A minibinder against a CcdB family protein

This site, on a CcdB family protein from Alphaproteobacteria, mixes hydrophobic side chains with charged groups and exposed backbone, spread over a helix, strands and loops. The chemical problem is to cover the greasy parts while compensating any polar groups that lose their water.

Target sequence: MAQYDVWALTEGDWVVDVQSDLLEPANTRVVVPLIAPDPAGRTLQRLNPILKVEADRLLLATQLIGAVRRSDLKRKIGSVSDQADAITAALDMLITGF

Starting minibinder, 91 residues: SSKFEKLEELKEELKEQGASLRDRFLAVISFAKENGFAENFIVAIFVYAVNNRDKYSKEDRADFVKEMKSYDFEDEDFKEYVKIIIEKLES

Predicted starting complex, target first:
Amino acid sequence: MAQYDVWALTEGDWVVDVQSDLLEPANTRVVVPLIAPDPAGRTLQRLNPILKVEADRLLLATQLIGAVRRSDLKRKIGSVSDQADAITAALDMLITGF
Amino acid sequence: SSKFEKLEELKEELKEQGASLRDRFLAVISFAKENGFAENFIVAIFVYAVNNRDKYSKEDRADFVKEMKSYDFEDEDFKEYVKIIIEKLES
Repeated sequence: MAQYDVWALTEGDWVVDVQSDLLEPANTRVVVPLIAPDPAGRTLQRLNPILKVEADRLLLATQLIGAVRRSDLKRKIGSVSDQADAITAALDMLITGF
Repeated sequence: SSKFEKLEELKEELKEQGASLRDRFLAVISFAKENGFAENFIVAIFVYAVNNRDKYSKEDRADFVKEMKSYDFEDEDFKEYVKIIIEKLES
């Protein structure tokens, strides 16, 4: 499993793996949920970007970042490594505000 | 206001003060440790340091490690995870 892989969890929720490959040996992964976007618009465009995941447009719920066990990552949906800049910007905003 | 709202206020204050990237990160680590954030959120903050390792000097990373060592996780997997995080920051 690699950074920016998208996974379905045990309960079927989708998450993006945001963990550096330097931490590959760990039993846990740091992930951010992908959720249905609000049809009326976005809450914060930089903090909660809309990502293209296969045929879907999903909102990065950056504030819900957390750690899960590797065993909770059930099925690989795809990768969003081509959108890494938007994810990096969201994490910078969440953590440091830079 | 919620702990997340207070975190946002802290980040806005640091931005207005022109605080450096290292000082902003140290403040966020300290705030999260002291304000009842869930352990999985705190460990995600620690992982962010490894993700952005190259933005920080070795001295800055040593200061982050000191802050990480002062937090005692209850979850045994997170205790092991933090050891790996610290190893990568110190290398």

Every structure, and every gain, loss or tie described here, was computed rather than measured.

In the starting model, binder helix 3 lay across the middle of the site. Helices 1 and 2 met the target's C-terminal end, M93 to F98, while helix 5 ran along the target's L22 to V30 stretch. Each mutant was made from the best design so far and compared with it.

The N51S/D77S mutant was predicted to bind the target worse. Binder N51 had hydrogen-bonded to the backbone of target V18 and S20, and binder D77 had formed a salt bridge with target R69. The serines, probably too short, kept neither interaction, though I could not tell which loss mattered more.

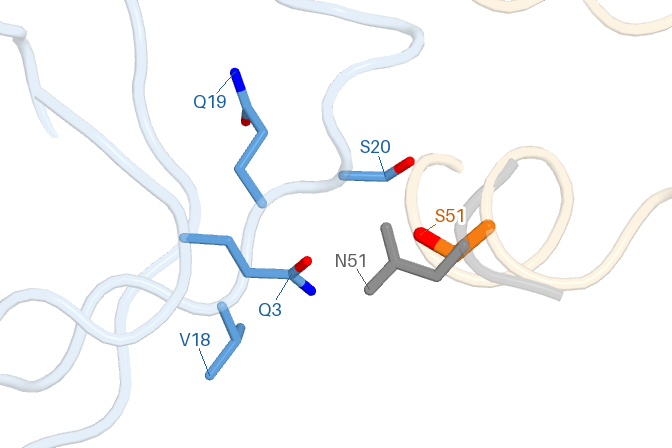
N51S beside target V18, Q19 and S20, with the old side chain gray, the new one orange and target residues blue. Each close-up shows one of several predicted models, with close polar atoms joined by dashes; a bond that most other predictions lack is treated as absent in the text.

K55R/I84L appeared to improve predicted binding. Arginine preserved the lysine's salt bridge to target D92, while leucine spread over target L23, P25 and A26, where isoleucine had reached only A26. Better coverage of that loop is a plausible reason, but the mutations were not tested separately. Both were carried forward.

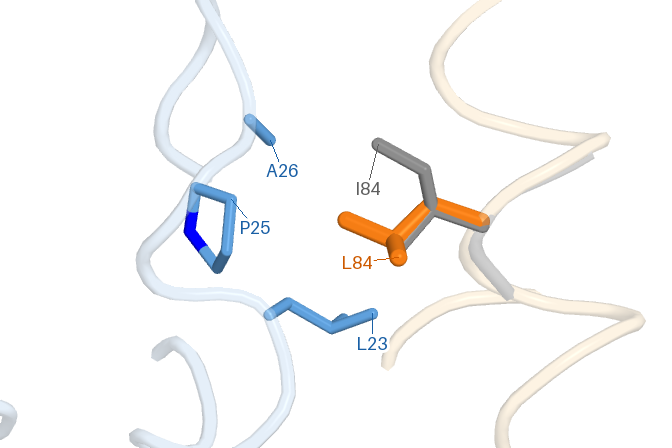
I84L with target L23, P25 and A26.

After Y48E, the computed affinity was far lower. The tyrosine had rested against target L91, D92, I95 and T96 and hydrogen-bonded to D92. The mutant could not be placed reliably on the target, presumably because glutamate removed the ring and brought a negative charge toward D92.

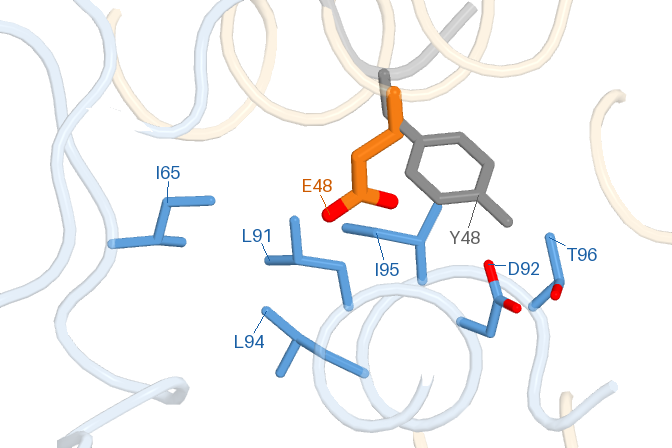
Y48E laid onto the earlier design's pose, near target L91, D92, I95 and T96.

R24P pushed predicted binding downward. Proline kept the arginine's contact with target F98 and added T96, although neighbouring binder F25 lost its own contact with T96. That hardly explains the drop; my guess is that proline, lacking a backbone NH, strained helix 2.

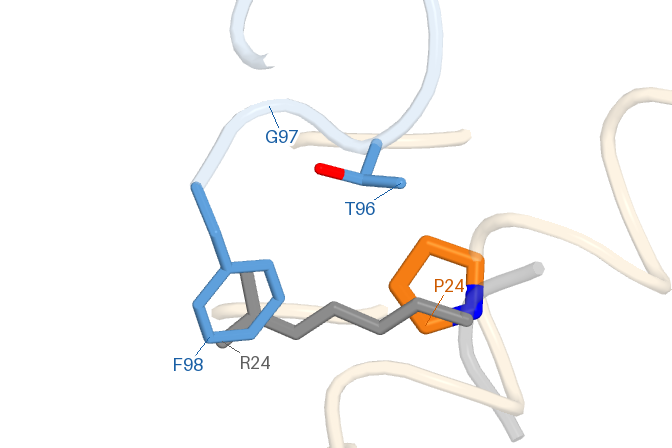
R24P beside target T96, G97 and F98.

With Y48D in the binder, modelled binding went down sharply. Again no dependable pose emerged. Aspartate carries the same charge as glutamate and has even less carbon to offer target L91 and I95 in place of the ring.

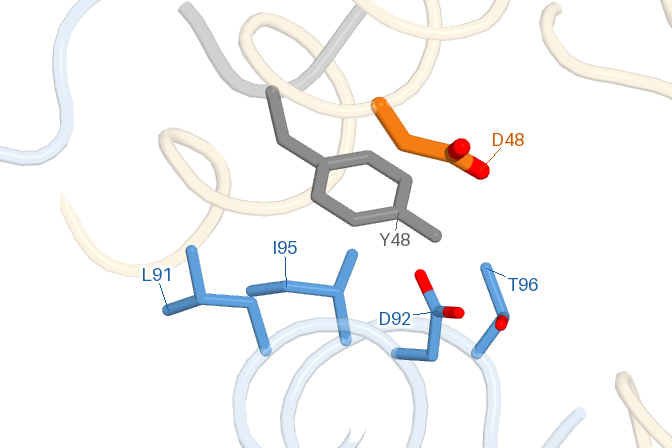
Y48D superimposed on the earlier design's pose, with target L91, D92, I95 and T96.

The F41Y mutant was expected to bind about the same. Either ring leaned on target I65, and the added hydroxyl found no steady partner on the target. The best design so far kept phenylalanine.

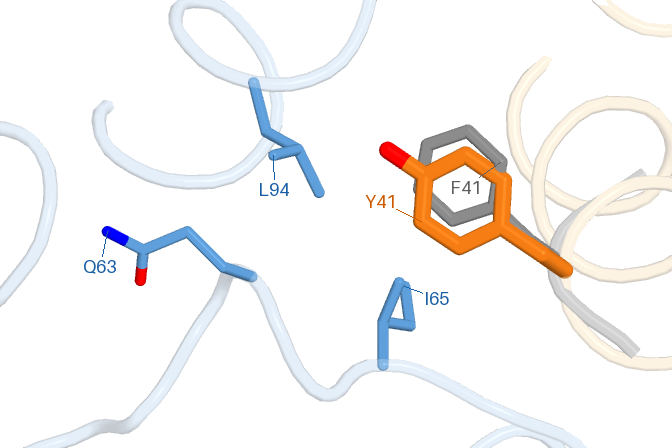
F41Y near target Q63, I65 and L94.

K88W appeared to impair predicted binding severely. Tryptophan kept the lysine's contact with target L22 and even hydrogen-bonded to its backbone. Elsewhere, binder I45 came away from target I95, and binder R53 from L22. The bulky ring may have shifted the binder, but the local contacts did not explain so large a loss.

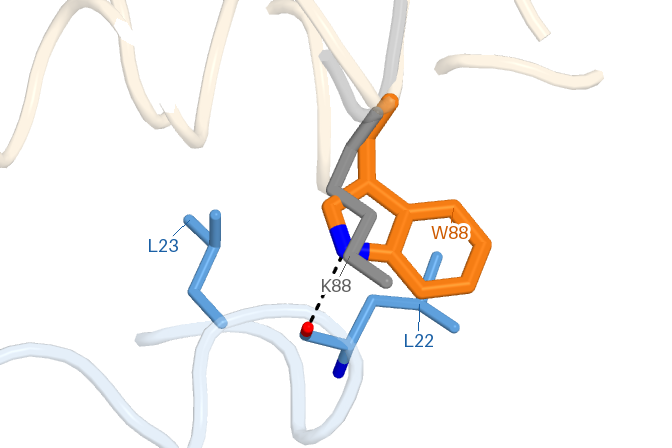
K88W beside target L22 and L23.

After K11R, the modelled affinity was much lower. Like lysine, arginine hydrogen-bonded to the backbone of target M93 and L94 and touched T96, though the binder's I45 and R53 again lost their contacts. The carbonyls ending the target helix may suit a compact ammonium group better than a broad guanidinium, but the contacts left the cause unclear.

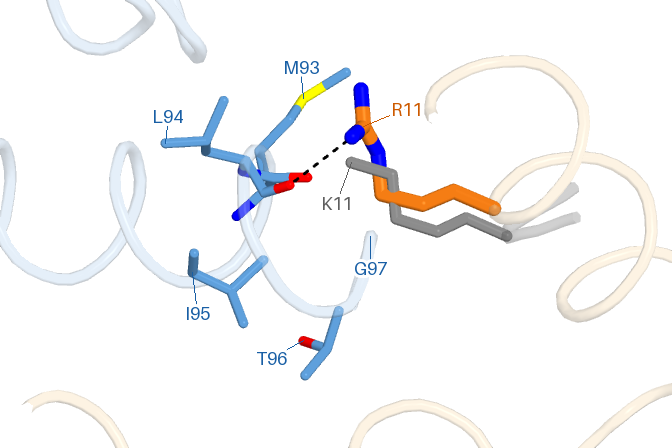
K11R with target M93, L94 and T96.

L7Y moved computed binding upward. Leucine had made no lasting contact with the target, whereas tyrosine hydrogen-bonded to the backbone of target I95. Among several nearby gains and losses, binder F41 replaced F25 against I95, and binder Y48 gained a hydrogen bond to target T96. The longer, hydroxyl-tipped side chain probably helped satisfy the end of the target helix. L7Y joined the best design so far.

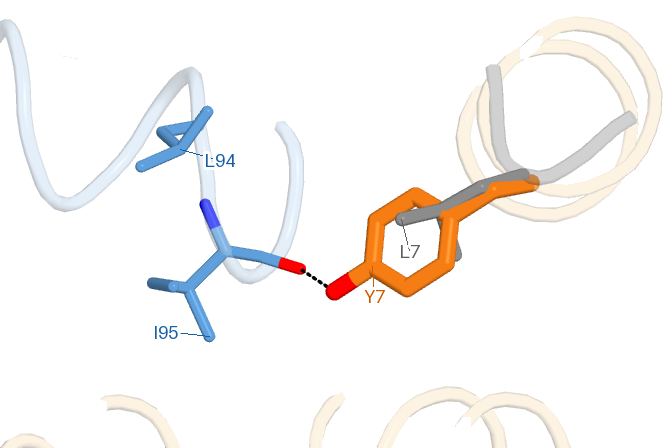
L7Y beside target L94 and I95.

When Y48S was made, predicted binding fell steeply, and the complex had no trustworthy pose. Serine is uncharged, so repulsion from target D92 could not account for all the results at this position. Their common feature was loss of the tyrosine, with its broad surface and hydrogen bonding against the target helix.

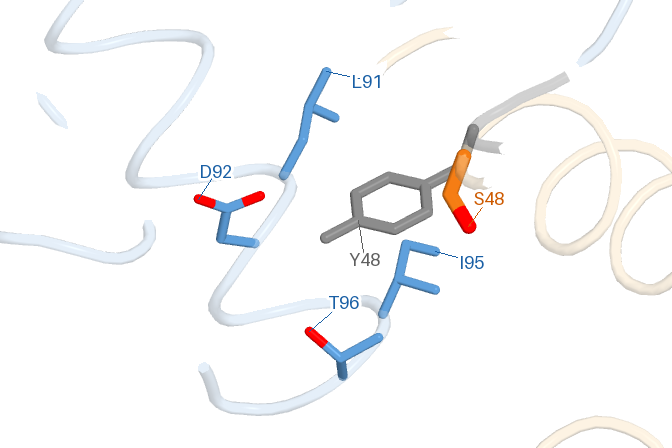
Y48S placed on the earlier design's pose, near target L91, D92, I95 and T96.

The A44M mutant was predicted to bind far worse. Alanine had touched target I65, and methionine reached V30 and I95 as well. However, binder L21 and F25 lost hold of target T96, and binder R24 lost its hydrogen bond to target G97. Extra bulk in the middle seems to have pried helix 2 away from the target's tail.

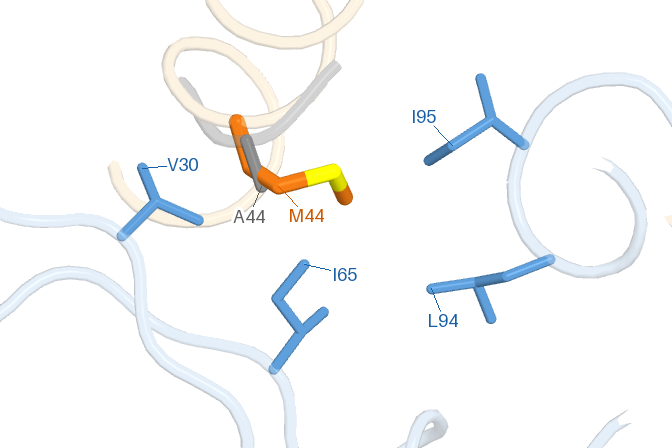
A44M among target V30, I65 and I95.

L84D/I85E appeared to weaken modelled binding greatly, leaving no credible pose. Binder L84 had covered target L23, P25 and A26, with binder I85 also against L23. Burying carboxylates on that nonpolar patch would probably be costly, although the blame could not be divided between them.

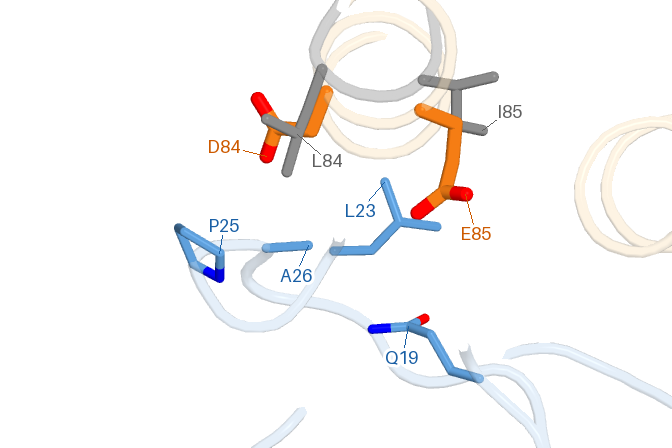
L84D/I85E laid onto the earlier design's pose, with target L23, P25 and A26.

After K11L, the expected affinity was far lower. Leucine still lay against target T96 and G97, but its side chain could not hydrogen-bond to the backbone of M93 and L94. Taken with the arginine result, this suggested that the position needed lysine's shape as well as its polar tip.

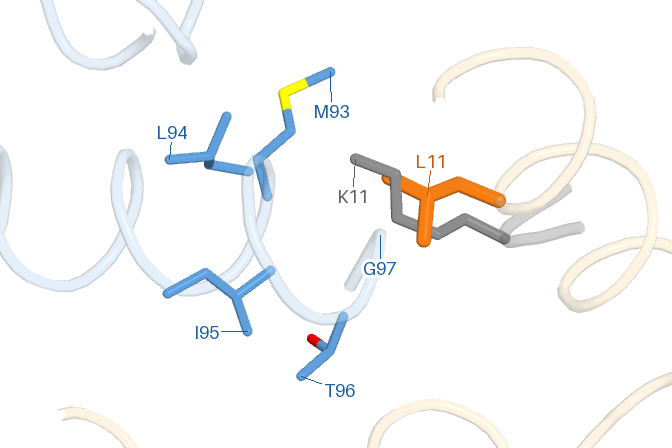
K11L beside target M93 through G97.

K11M/A44Y drove predicted binding a long way down. Methionine gave up the same backbone hydrogen bonds. Tyrosine reached beyond target I65 to V30, L91 and I95, while binder R24 and F25 lost the same contacts as with A44M. Both positions had already been sensitive on their own, so either mutation could have been responsible.

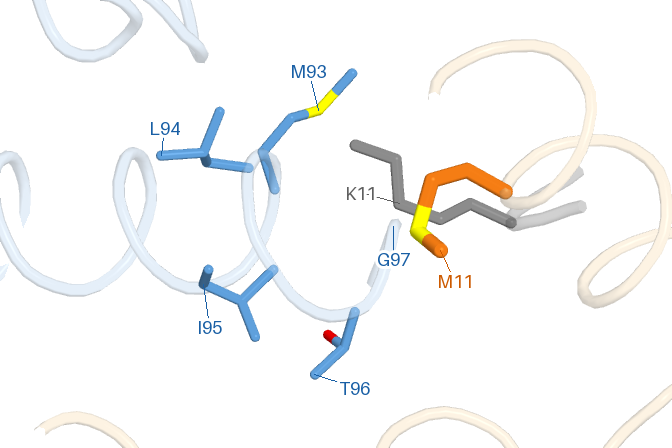
K11M with target M93, L94 and T96.

With R53Y/K88G, computed binding stayed about where it was. Tyrosine settled against target L22, which the arginine had only grazed, while glycine gave up the lysine's contact with that same residue. The effects may have cancelled, or both may have been small. Neither mutation was kept.

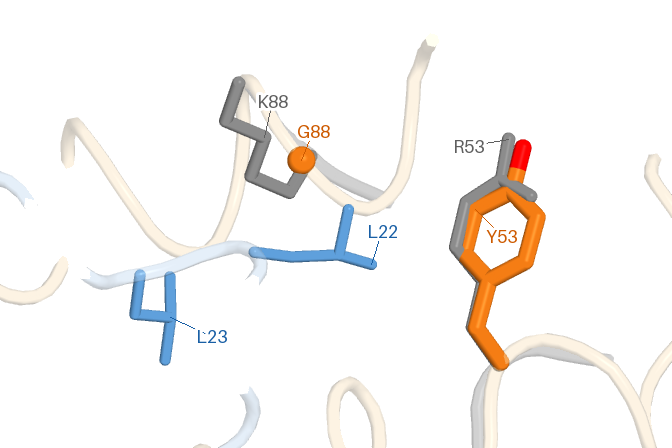
R53Y/K88G beside target L22 and L23.

The Y81D mutant was predicted to bind better. Tyrosine had hydrogen-bonded to target Q19 and lain across L23, A26, T28 and V30. Aspartate sat against A26 and N27 and hydrogen-bonded to both backbone and side chains of target N27 and T28. Binder N40 also gained a backbone-to-backbone hydrogen bond with target A67. A short carboxylate apparently matched the donors at N27 and T28 well enough to outweigh losing the ring, and Y81D was carried forward.

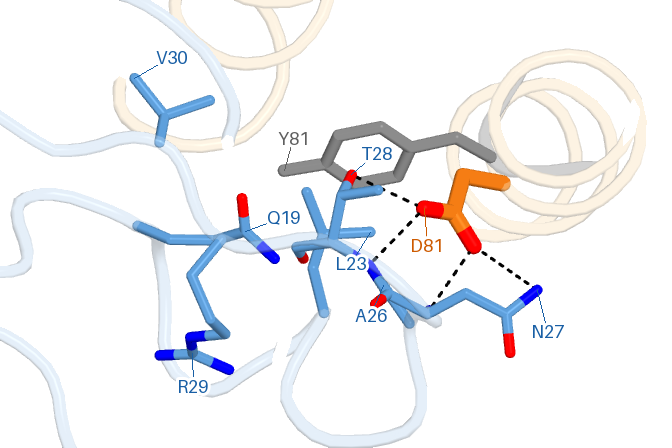
Y81D with target Q19, A26, N27 and T28.

R55I appeared to have little effect on predicted binding and was not adopted. Isoleucine lost the salt bridge to target D92 and made no stable contact of its own. That bridge therefore seemed dispensable, as ion pairs competing with water often are.

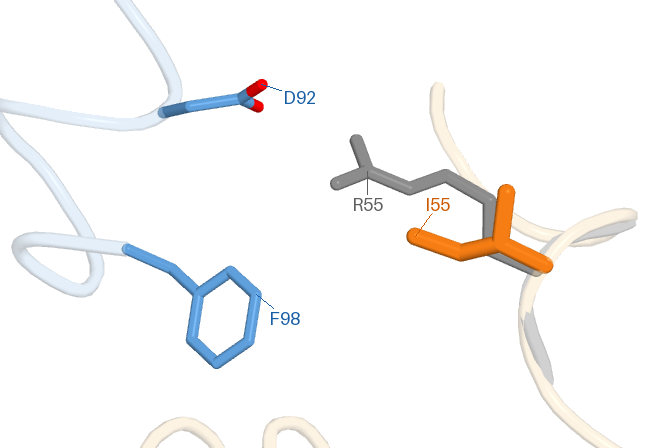
R55I near target D92 and F98.

The best design overall carried L7Y/K55R/Y81D/I84L. It was predicted to bind far better than the start, with a confidently modelled interface.

Final sequence: SSKFEKYEELKEELKEQGASLRDRFLAVISFAKENGFAENFIVAIFVYAVNNRDRYSKEDRADFVKEMKSYDFEDEDFKEDVKLIIEKLES

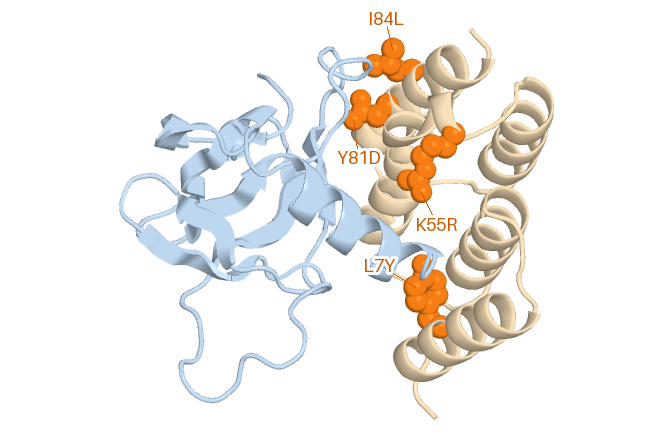
The final complex, with the target pale blue, the binder pale orange and side chains that differ from the start as orange spheres.

For this target, the predictions favored tyrosine at binder position 48 against the C-terminal helix, with a small alanine nearby at 44. They favored hydrogen-bond donors for the backbone ending that helix, namely tyrosine at 7 and lysine at 11. On the other side they preferred aspartate at 81, facing target N27 and T28, and hydrophobic residues at 84 and 85 over the patch around target L23. The evidence for 84 and 85 came from paired mutations, as did the case for keeping binder N51 and D77. Position 41 accepted either ring tried, and 55 did not need its charge.

The models argued against acids or serine at 48, bulk at 44, even a conservative replacement at 11, proline at 24, tryptophan at 88, and acids together at 84 and 85. An acid was favored where it met the target's hydrogen-bond donors, and a larger side chain that merely touched more of the target was no guarantee of better predicted binding.